**A nanobody on a fungal lectin-domain protein: reading the interface one substitution at a time**

The surface of the target that the binder covered was a patch built mostly from loops, where greasy side chains sat among polar ones and stretches of backbone were open to hydrogen bonding. It belonged to a ricin B lectin domain-containing protein from the fungus Rhizopogon, and the binder was a nanobody. Every structure and binding outcome described here was computed; none was measured in a laboratory.

Target sequence: MSEFPEEKAYYIQNSKETSRIASVYVSKGKPFYAQPKSDNFFQKFNLKYIDKSKGLCIITESITQDSAGLPFVQANAPVLGMQIPQEWTFKQTAIGHYSIGMFSNKIEYVWDLSRQSEDDHKIVIKPNTHQELQSWTFVESNL

Starting nanobody sequence: EVQLVESGGGVVQPGGSLRLSCVASRITLKNHIVAWYRQTPGNQRDWLATITSSGSTKYADSVKGRFTVSRDNAKNTVYLQMNSLRPEDTALYYCRDVNYNYWGQGTLVTVSS

Predicted complex (target, then binder):
Amino acid sequence: MSEFPEEKAYYIQNSKETSRIASVYVSKGKPFYAQPKSDNFFQKFNLKYIDKSKGLCIITESITQDSAGLPFVQANAPVLGMQIPQEWTFKQTAIGHYSIGMFSNKIEYVWDLSRQSEDDHKIVIKPNTHQELQSWTFVESNL
Amino acid sequence: EVQLVESGGGVVQPGGSLRLSCVASRITLKNHIVAWYRQTPGNQRDWLATITSSGSTKYADSVKGRFTVSRDNAKNTVYLQMNSLRPEDTALYYCRDVNYNYWGQGTLVTVSS
């Protein structure tokens, strides 16, 4: 049994704030937020593995086909909808729960649901501190 | 077998208008998400517009206010009305049934200055 999700379309749900899913209003060059489910956002993402045995994956918005990407690699860099894909590594944080991350200069940066006032519910990368706000589930969207 | 067929492309002067059609056979578009894209040589396809099964629409910033997507479920057809065309709108235009990931063959639009 594979420990990583199949190549399907998903809502990407935060493990701590379970009513909030990865969302972008206009995906090209705009930040991802975690928002309630709504037709006002692009919230459905396809997985395409580069190496499924290692959880190495590209995450692509189902309609615009832009990928979840980074403008730069540092703490608080926003996850953006971009044409150039970022390779993301999934790691299990619990059964059915995952961090979504990458390494730079031996630091693991992971998707983090920001609760800072200027970044309210923006999805950013931060060093992995194993917090539930850094954990996500993949819920089939059945597009 | 399922087919999506785009039509309505052609040559038009800047400032002109065209209406593209996307007609489906062997599937019903009524309850599907349909989207329009365009592609120039050497580039990836760019998303332009989406219409949902409920009739809600979304547009890329580059075409908002100039292009309008609509559907006619009785004809199993989705349209892209393109107004105020510019030379940079020159491209091959595709429709896509997002639910099943079916693409049409494309219709060419040329806006010559």

Numbering simply runs along each chain as shown, so the nanobody numbers follow no antibody scheme.

In the starting model, target residue I63 was the hub. The binder's W47, T50 and V98 all packed against it, with W47 also covering the target's F42 and T64. Binder residues Y37 and R96 hydrogen-bonded to backbone there, Y37 at I63 and R96 at both S62 and I63. To one side, binder K58 hydrogen-bonded to the backbone of D39 and lay against N40 and F42. To the other, binder N99 hydrogen-bonded to the backbone of L143. Binder D46 formed a salt bridge with the target's K28 and a hydrogen bond with Q83. Y37, D46 and W47 are framework residues; position 50 and positions 52 to 58 lie in CDR2, and positions 96 to 100 in CDR3. The starting design was the first running best.

Trial 1. Two neighbors in CDR3 changed together: V98S and N99K. V98 had packed on I63, and N99 had held the backbone of L143. The pair was predicted to bind far worse, so the starting design stayed the running best. The variant's pose was too uncertain for its contacts to be read. Serine offers I63 much less nonpolar surface than valine, which may have contributed, but the two effects cannot be separated.

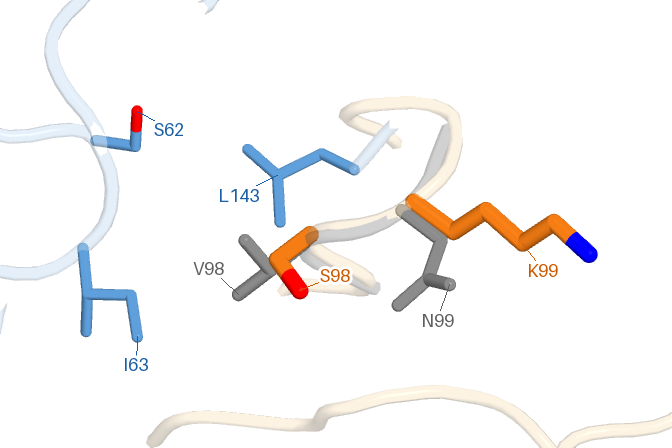
Close-up of V98S and N99K laid onto the earlier design's pose, with the old side chains in gray, the new ones in orange and target residues S62, I63 and L143 in blue. Throughout, dashed lines are the polar contacts of just the one model drawn; only those that persist from model to model count as bonds in the text.

Trial 2. The substitutions were T50R in CDR2 and R96K in CDR3. T50 had rested on I63, while R96 had hydrogen-bonded to the backbone of S62 and I63. By the score the double variant was inferior, and the running best did not change. No reliable set of new contacts came out of the model. One plausible reason is that T50R pointed a large, charged side chain toward nonpolar I63, though R96K may have cost something too.

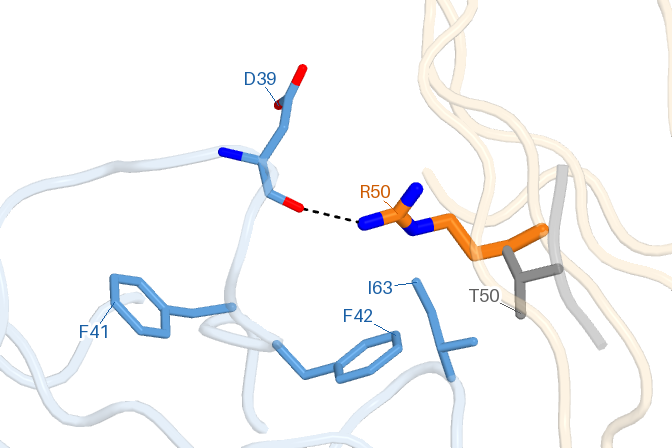
Close-up of T50R with target residues D39, F41, F42 and I63.

Trial 3. Here K58R was combined with R96L. K58 had bonded to the backbone of D39 and packed on N40 and F42; R96 had its hydrogen bonds to S62 and I63. The prediction was far weaker binding, and the starting design was kept. The new interface could not be placed with confidence. Leucine's side chain cannot hydrogen-bond, so the loss of R96's bonds is a likely contributor, whereas the share due to K58R stayed unknown.

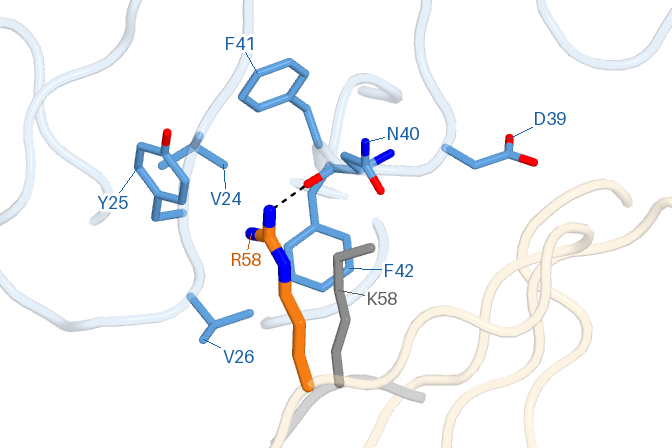
Close-up of K58R with target residues V24, Y25, V26, D39, N40, F41 and F42.

Trial 4. T50N and V98L altered two residues that had both packed on I63, one from CDR2 and one from CDR3. The variant was predicted to bind worse and was not carried forward. Its contacts remained unresolved. Asparagine is more polar than threonine and so probably a poorer partner for I63, but V98L changed the same neighborhood, and the blame cannot be divided.

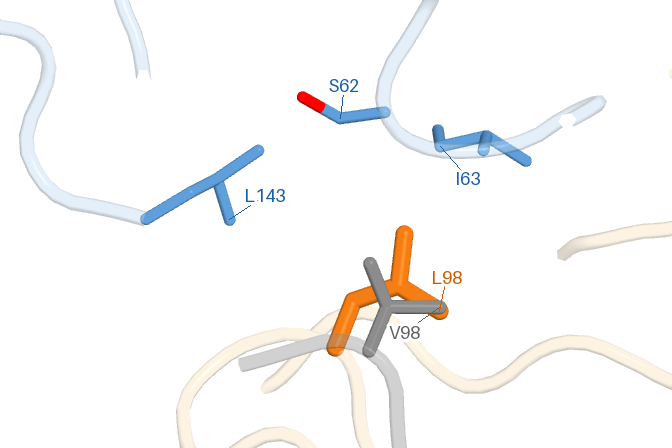
Close-up of V98L with target residues S62, I63 and L143.

Trial 5. A single substitution, N99F, replaced the CDR3 asparagine that had hydrogen-bonded to the backbone of L143. It proved far inferior by the score, and the running best stood. The model did not settle on a dependable arrangement for F99. Phenylalanine's side chain cannot make a conventional hydrogen bond, so losing the L143 contact is the simplest inference.

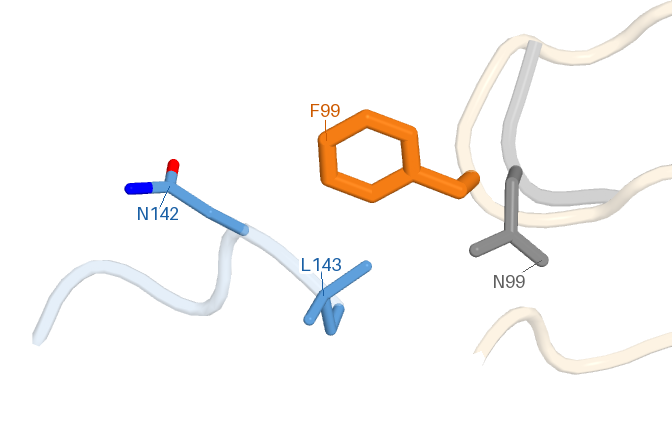
Close-up of N99F with target residues N142 and L143.

Trial 6. K58D and R96Q came together. K58 had reached the backbone of D39 and covered N40 and F42, and R96 had bonded to the backbone of S62 and I63. Predicted binding fell a long way, leaving the starting design in place. The variant's contacts were too doubtful to describe. K58D reversed the charge close to the target's own acidic D39, so repulsion may have played a part alongside the change at R96.

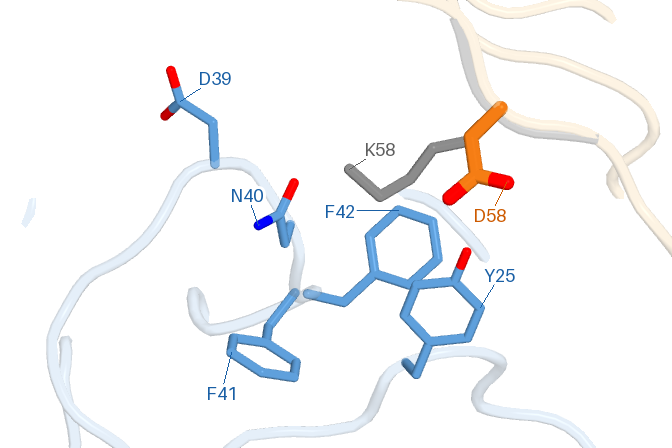
Close-up of K58D laid onto the earlier design's pose, with target residues Y25, D39, N40, F41 and F42.

Trial 7. In CDR3, R96H was paired with V98L. R96 had supplied hydrogen bonds to the S62 and I63 backbone, and V98 had packed on I63. This combination was predicted to bind far worse, and nothing was carried forward. Again, the modelled pose could not be trusted. Histidine is shorter than arginine and may not have replaced its bonds, though V98L could also have contributed.

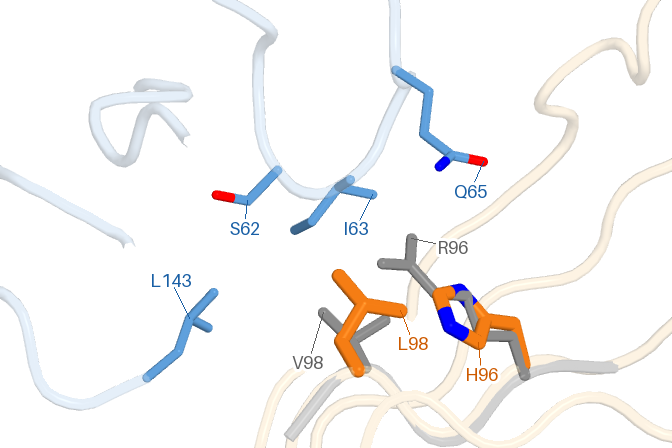
Close-up of V98L and R96H laid onto the earlier design's pose, with target residues S62, I63, Q65 and L143.

Trial 8. I33A trimmed a CDR1 residue that had made only slight contact with I63. The smaller side chain was inferior by the score, so I33 was retained. Where A33 sat relative to the target was unclear. Alanine has less nonpolar surface to offer I63, a reasonable explanation even for a contact that began so lightly.

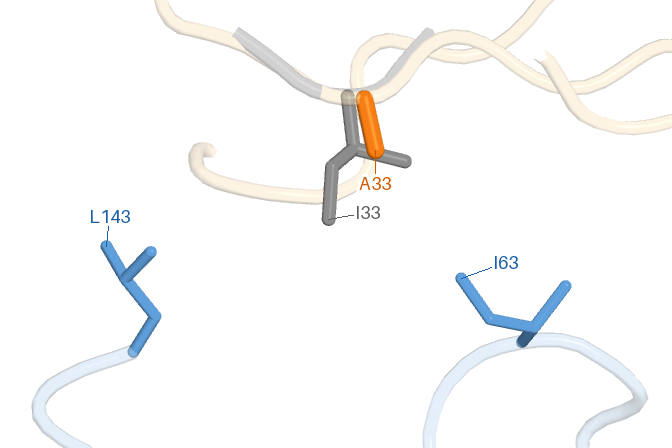
Close-up of I33A with target residues I63 and L143.

Trial 9. R96L was now tested alone, replacing the arginine that had hydrogen-bonded to the backbone of S62 and I63. It was predicted to bind far worse, and the starting design remained the running best. No contacts could be assigned to L96 with confidence. With no other substitution present, the result belonged to this position: a nonpolar side chain probably could not make up for the lost hydrogen bonds.

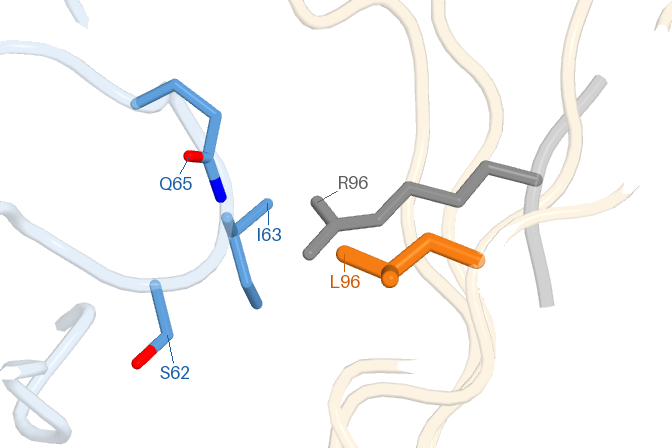
Close-up of R96L with target residues S62, I63 and Q65.

Trial 10. R96W and N99L replaced two CDR3 residues that had both bonded to target backbone, R96 at S62 and I63 and N99 at L143. By the score the variant was far inferior, and it was dropped. Its geometry was not predicted reliably. Both substitutions exchanged strongly polar side chains for largely nonpolar ones, which likely sacrificed hydrogen bonding, but their separate costs were not resolved.

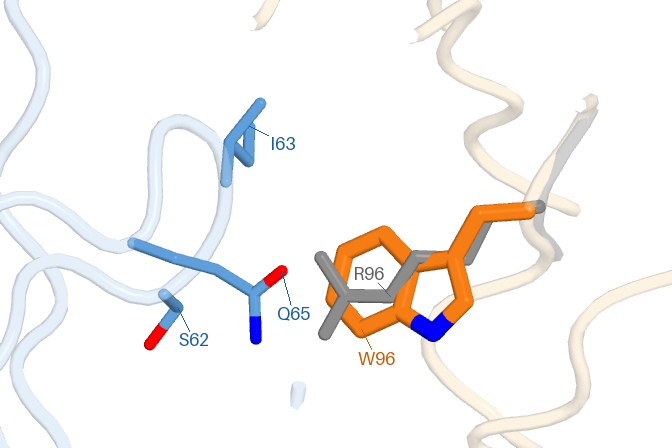
Close-up of R96W laid onto the earlier design's pose, with target residues S62, I63 and Q65.

Trial 11. The same two positions received R96G and N99Y, again touching the bonds to S62, I63 and L143. Binding was predicted to be far weaker, so the running best was unchanged. The new contacts could not be established. Glycine has no side chain with which to replace arginine's bonds; tyrosine, though able to hydrogen-bond, is much larger than asparagine. Either change may have hurt.

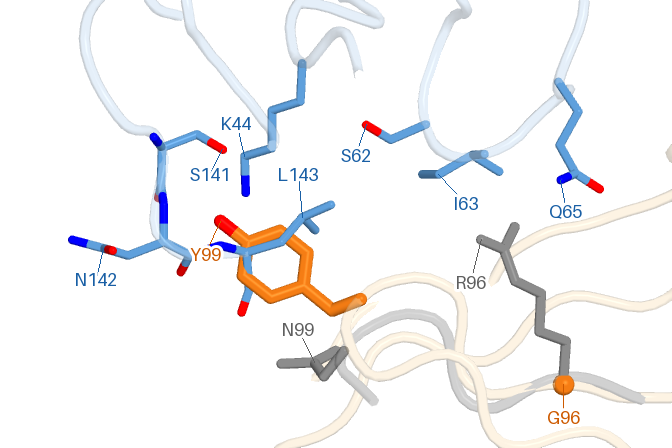
Close-up of N99Y and R96G laid onto the earlier design's pose, with target residues K44, S62, I63, Q65, S141, N142 and L143.

Trial 12. T52M in CDR2 and Y100G in CDR3 replaced residues with no lasting contact to the target. Together they were predicted to bind better, and the double variant became the running best. M52 now packed on D39, while G100 still made no steady contact. Elsewhere, binder I33 packed on I63 and S54 hydrogen-bonded to D39. Added contact around D39 may help explain the gain, but the trial did not show which substitution was responsible.

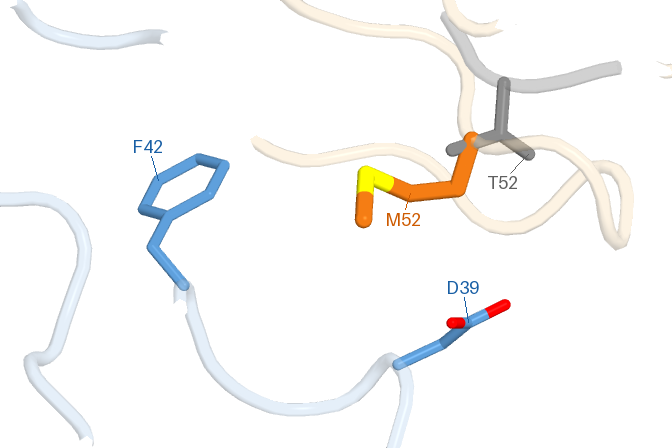
Close-up of T52M with target residues D39 and F42.

Trial 13. K58W was made on this new background, where K58 packed on V26, N40 and F42 and hydrogen-bonded to the backbone of D39. The tryptophan variant was predicted to bind far worse, so K58 stayed. The model offered no trustworthy position for W58. Tryptophan is much bulkier than lysine and may have been too large for the space, even with nonpolar neighbors available.

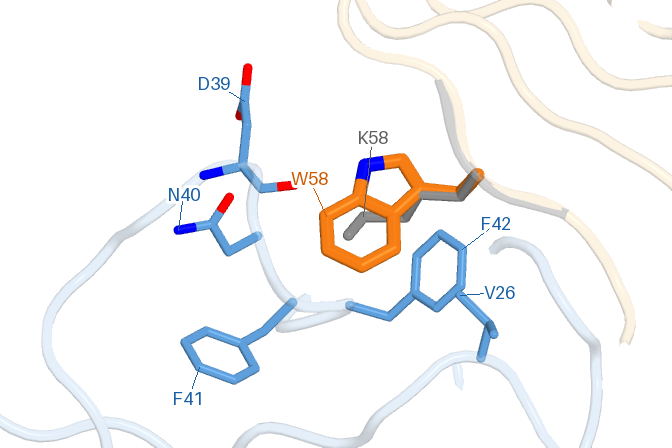
Close-up of K58W laid onto the earlier design's pose, with target residues V26, D39, N40, F41 and F42.

Trial 14. M52Q and K58L were introduced together. M52 had packed on D39; K58 had covered V26, N40 and F42 while bonding to the D39 backbone. The pair was superior by the score and became the running best. Q52 hydrogen-bonded to the backbone of D39 and also packed on that residue. L58 kept the contacts with V26, N40 and F42 but gave up lysine's hydrogen bond, and binder D61 now packed on S27. A polar residue at 52 and a nonpolar one at 58 plausibly suited their surroundings, though the gain belonged to the pair.

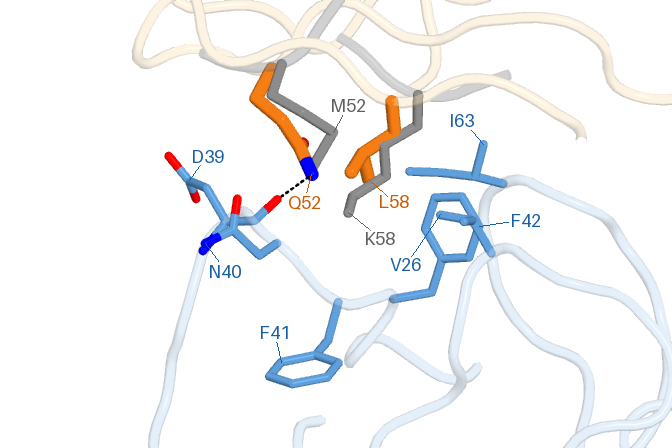
Close-up of K58L and M52Q with target residues V26, D39, N40, F41, F42 and I63.

Trial 15. S56N in CDR2 joined R96H in CDR3. S56 had made only marginal contact with D39, and R96 was now hydrogen-bonding to the backbone of S62. The result was far weaker predicted binding, and both original residues stayed. The new contacts were too uncertain to interpret. Loss of arginine's bond is a likely factor, while the effect of S56N could not be isolated.

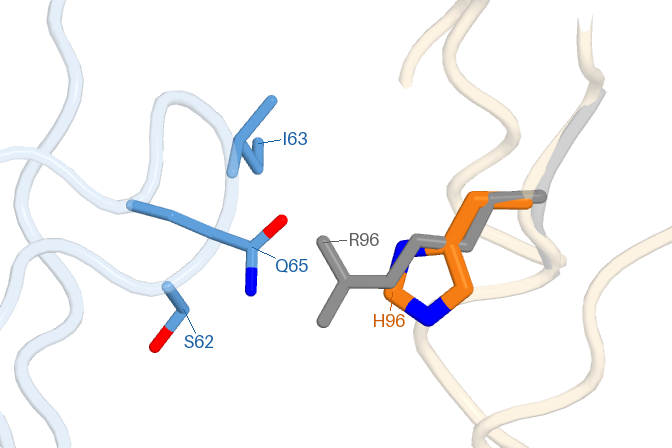
Close-up of R96H laid onto the earlier design's pose, with target residues S62, I63 and Q65.

Trial 16. T50V changed one CDR2 residue, a threonine then making only faint contact with F42 and I63. The valine variant was predicted to bind better and took over as the running best. V50 packed on I63. The two side chains are similar in size, but valine is nonpolar, which probably made it the better match for isoleucine.

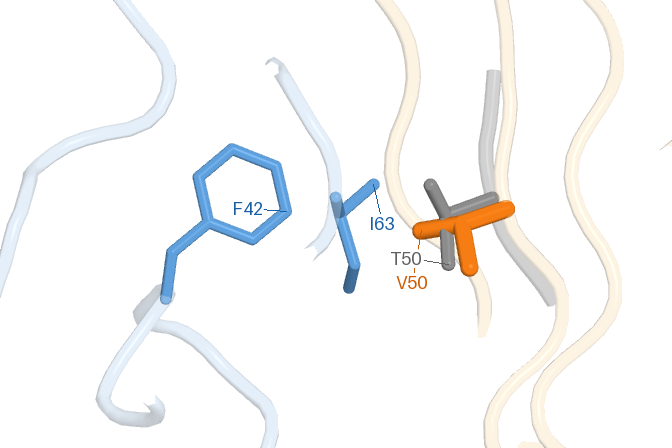
Close-up of T50V with target residues F42 and I63.

Trial 17. R96A removed most of the side chain that had been hydrogen-bonding to the backbone of S62. It was far inferior by the score, so R96 was kept. A96 made no steady target contact, although V98 newly packed on S62. That extra packing evidently did not offset the change; the missing hydrogen bond is the likeliest reason.

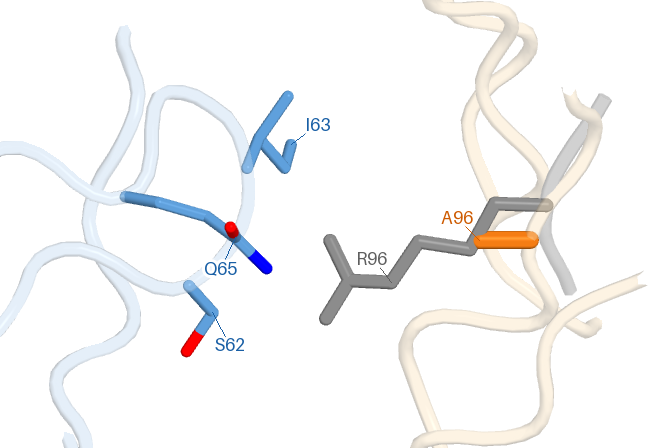
Close-up of R96A with target residues S62, I63 and Q65.

Trial 18. L58K restored lysine at a position where leucine had been packing on V26, N40 and F42. The variant was predicted to bind worse, and L58 was retained. K58 regained its hydrogen bond to the backbone of D39 and packed on F41 as well as V26, N40 and F42, but Q52 lost its packing on D39. Counting contacts would not have predicted this result. A possible reason is the cost of placing a charged side chain beside nonpolar neighbors.

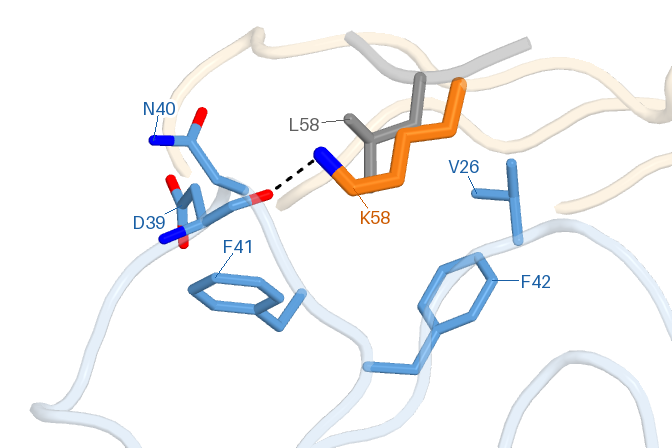
Close-up of L58K with target residues V26, D39, N40, F41 and F42.

The overall best was therefore the variant from trial 16, which differed from the start by T50V, T52Q, K58L and Y100G and was predicted to bind far better.

Best design sequence: EVQLVESGGGVVQPGGSLRLSCVASRITLKNHIVAWYRQTPGNQRDWLAVIQSSGSTLYADSVKGRFTVSRDNAKNTVYLQMNSLRPEDTALYYCRDVNGNYWGQGTLVTVSS

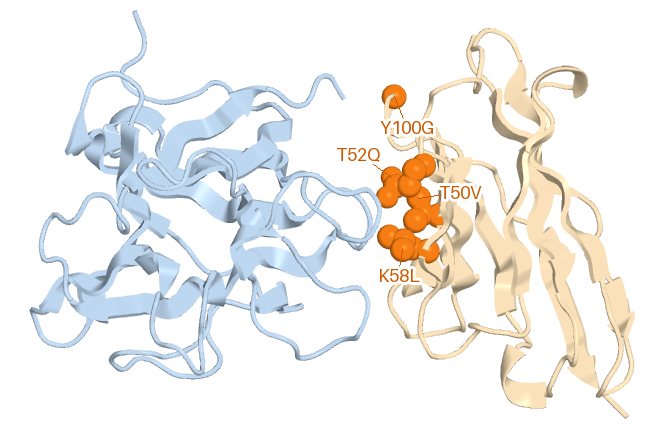
The whole final complex, with the target in pale blue, the binder in pale orange and the side chains that differ from the start shown as orange spheres.

What, then, does this target want from a binder? Around I63, the predictions favor compact nonpolar side chains: valine at 50, where it surpassed threonine, and isoleucine at 33, where alanine lost ground. V98 also packed there in the best model, but its replacements were tried only in combination, so the case for valine is less certain. W47 and Y37 supported the same center and were never varied.

At 96, the predictions favor arginine, which bonded to the S62 backbone. Leucine and alanine each failed clearly on their own, and no combination that replaced R96 improved the score. Near D39, they favor glutamine at 52 together with leucine at 58. Once Q52 was present, leucine outscored lysine at 58, whereas tryptophan had done badly there before Q52 arrived; aspartate and arginine were tested only alongside changes at R96.

N99 is best left alone: phenylalanine by itself was strongly unfavorable, though the best model no longer showed the L143 hydrogen bond, so the reason is unsettled. The benefit of G100 was never separated from that of the change at 52. Overall, the predictions favor small or medium nonpolar side chains against I63 and F42 and hydrogen bonds to the backbone of S62 and D39, and they caution against giving up R96 or putting excessive bulk at 58.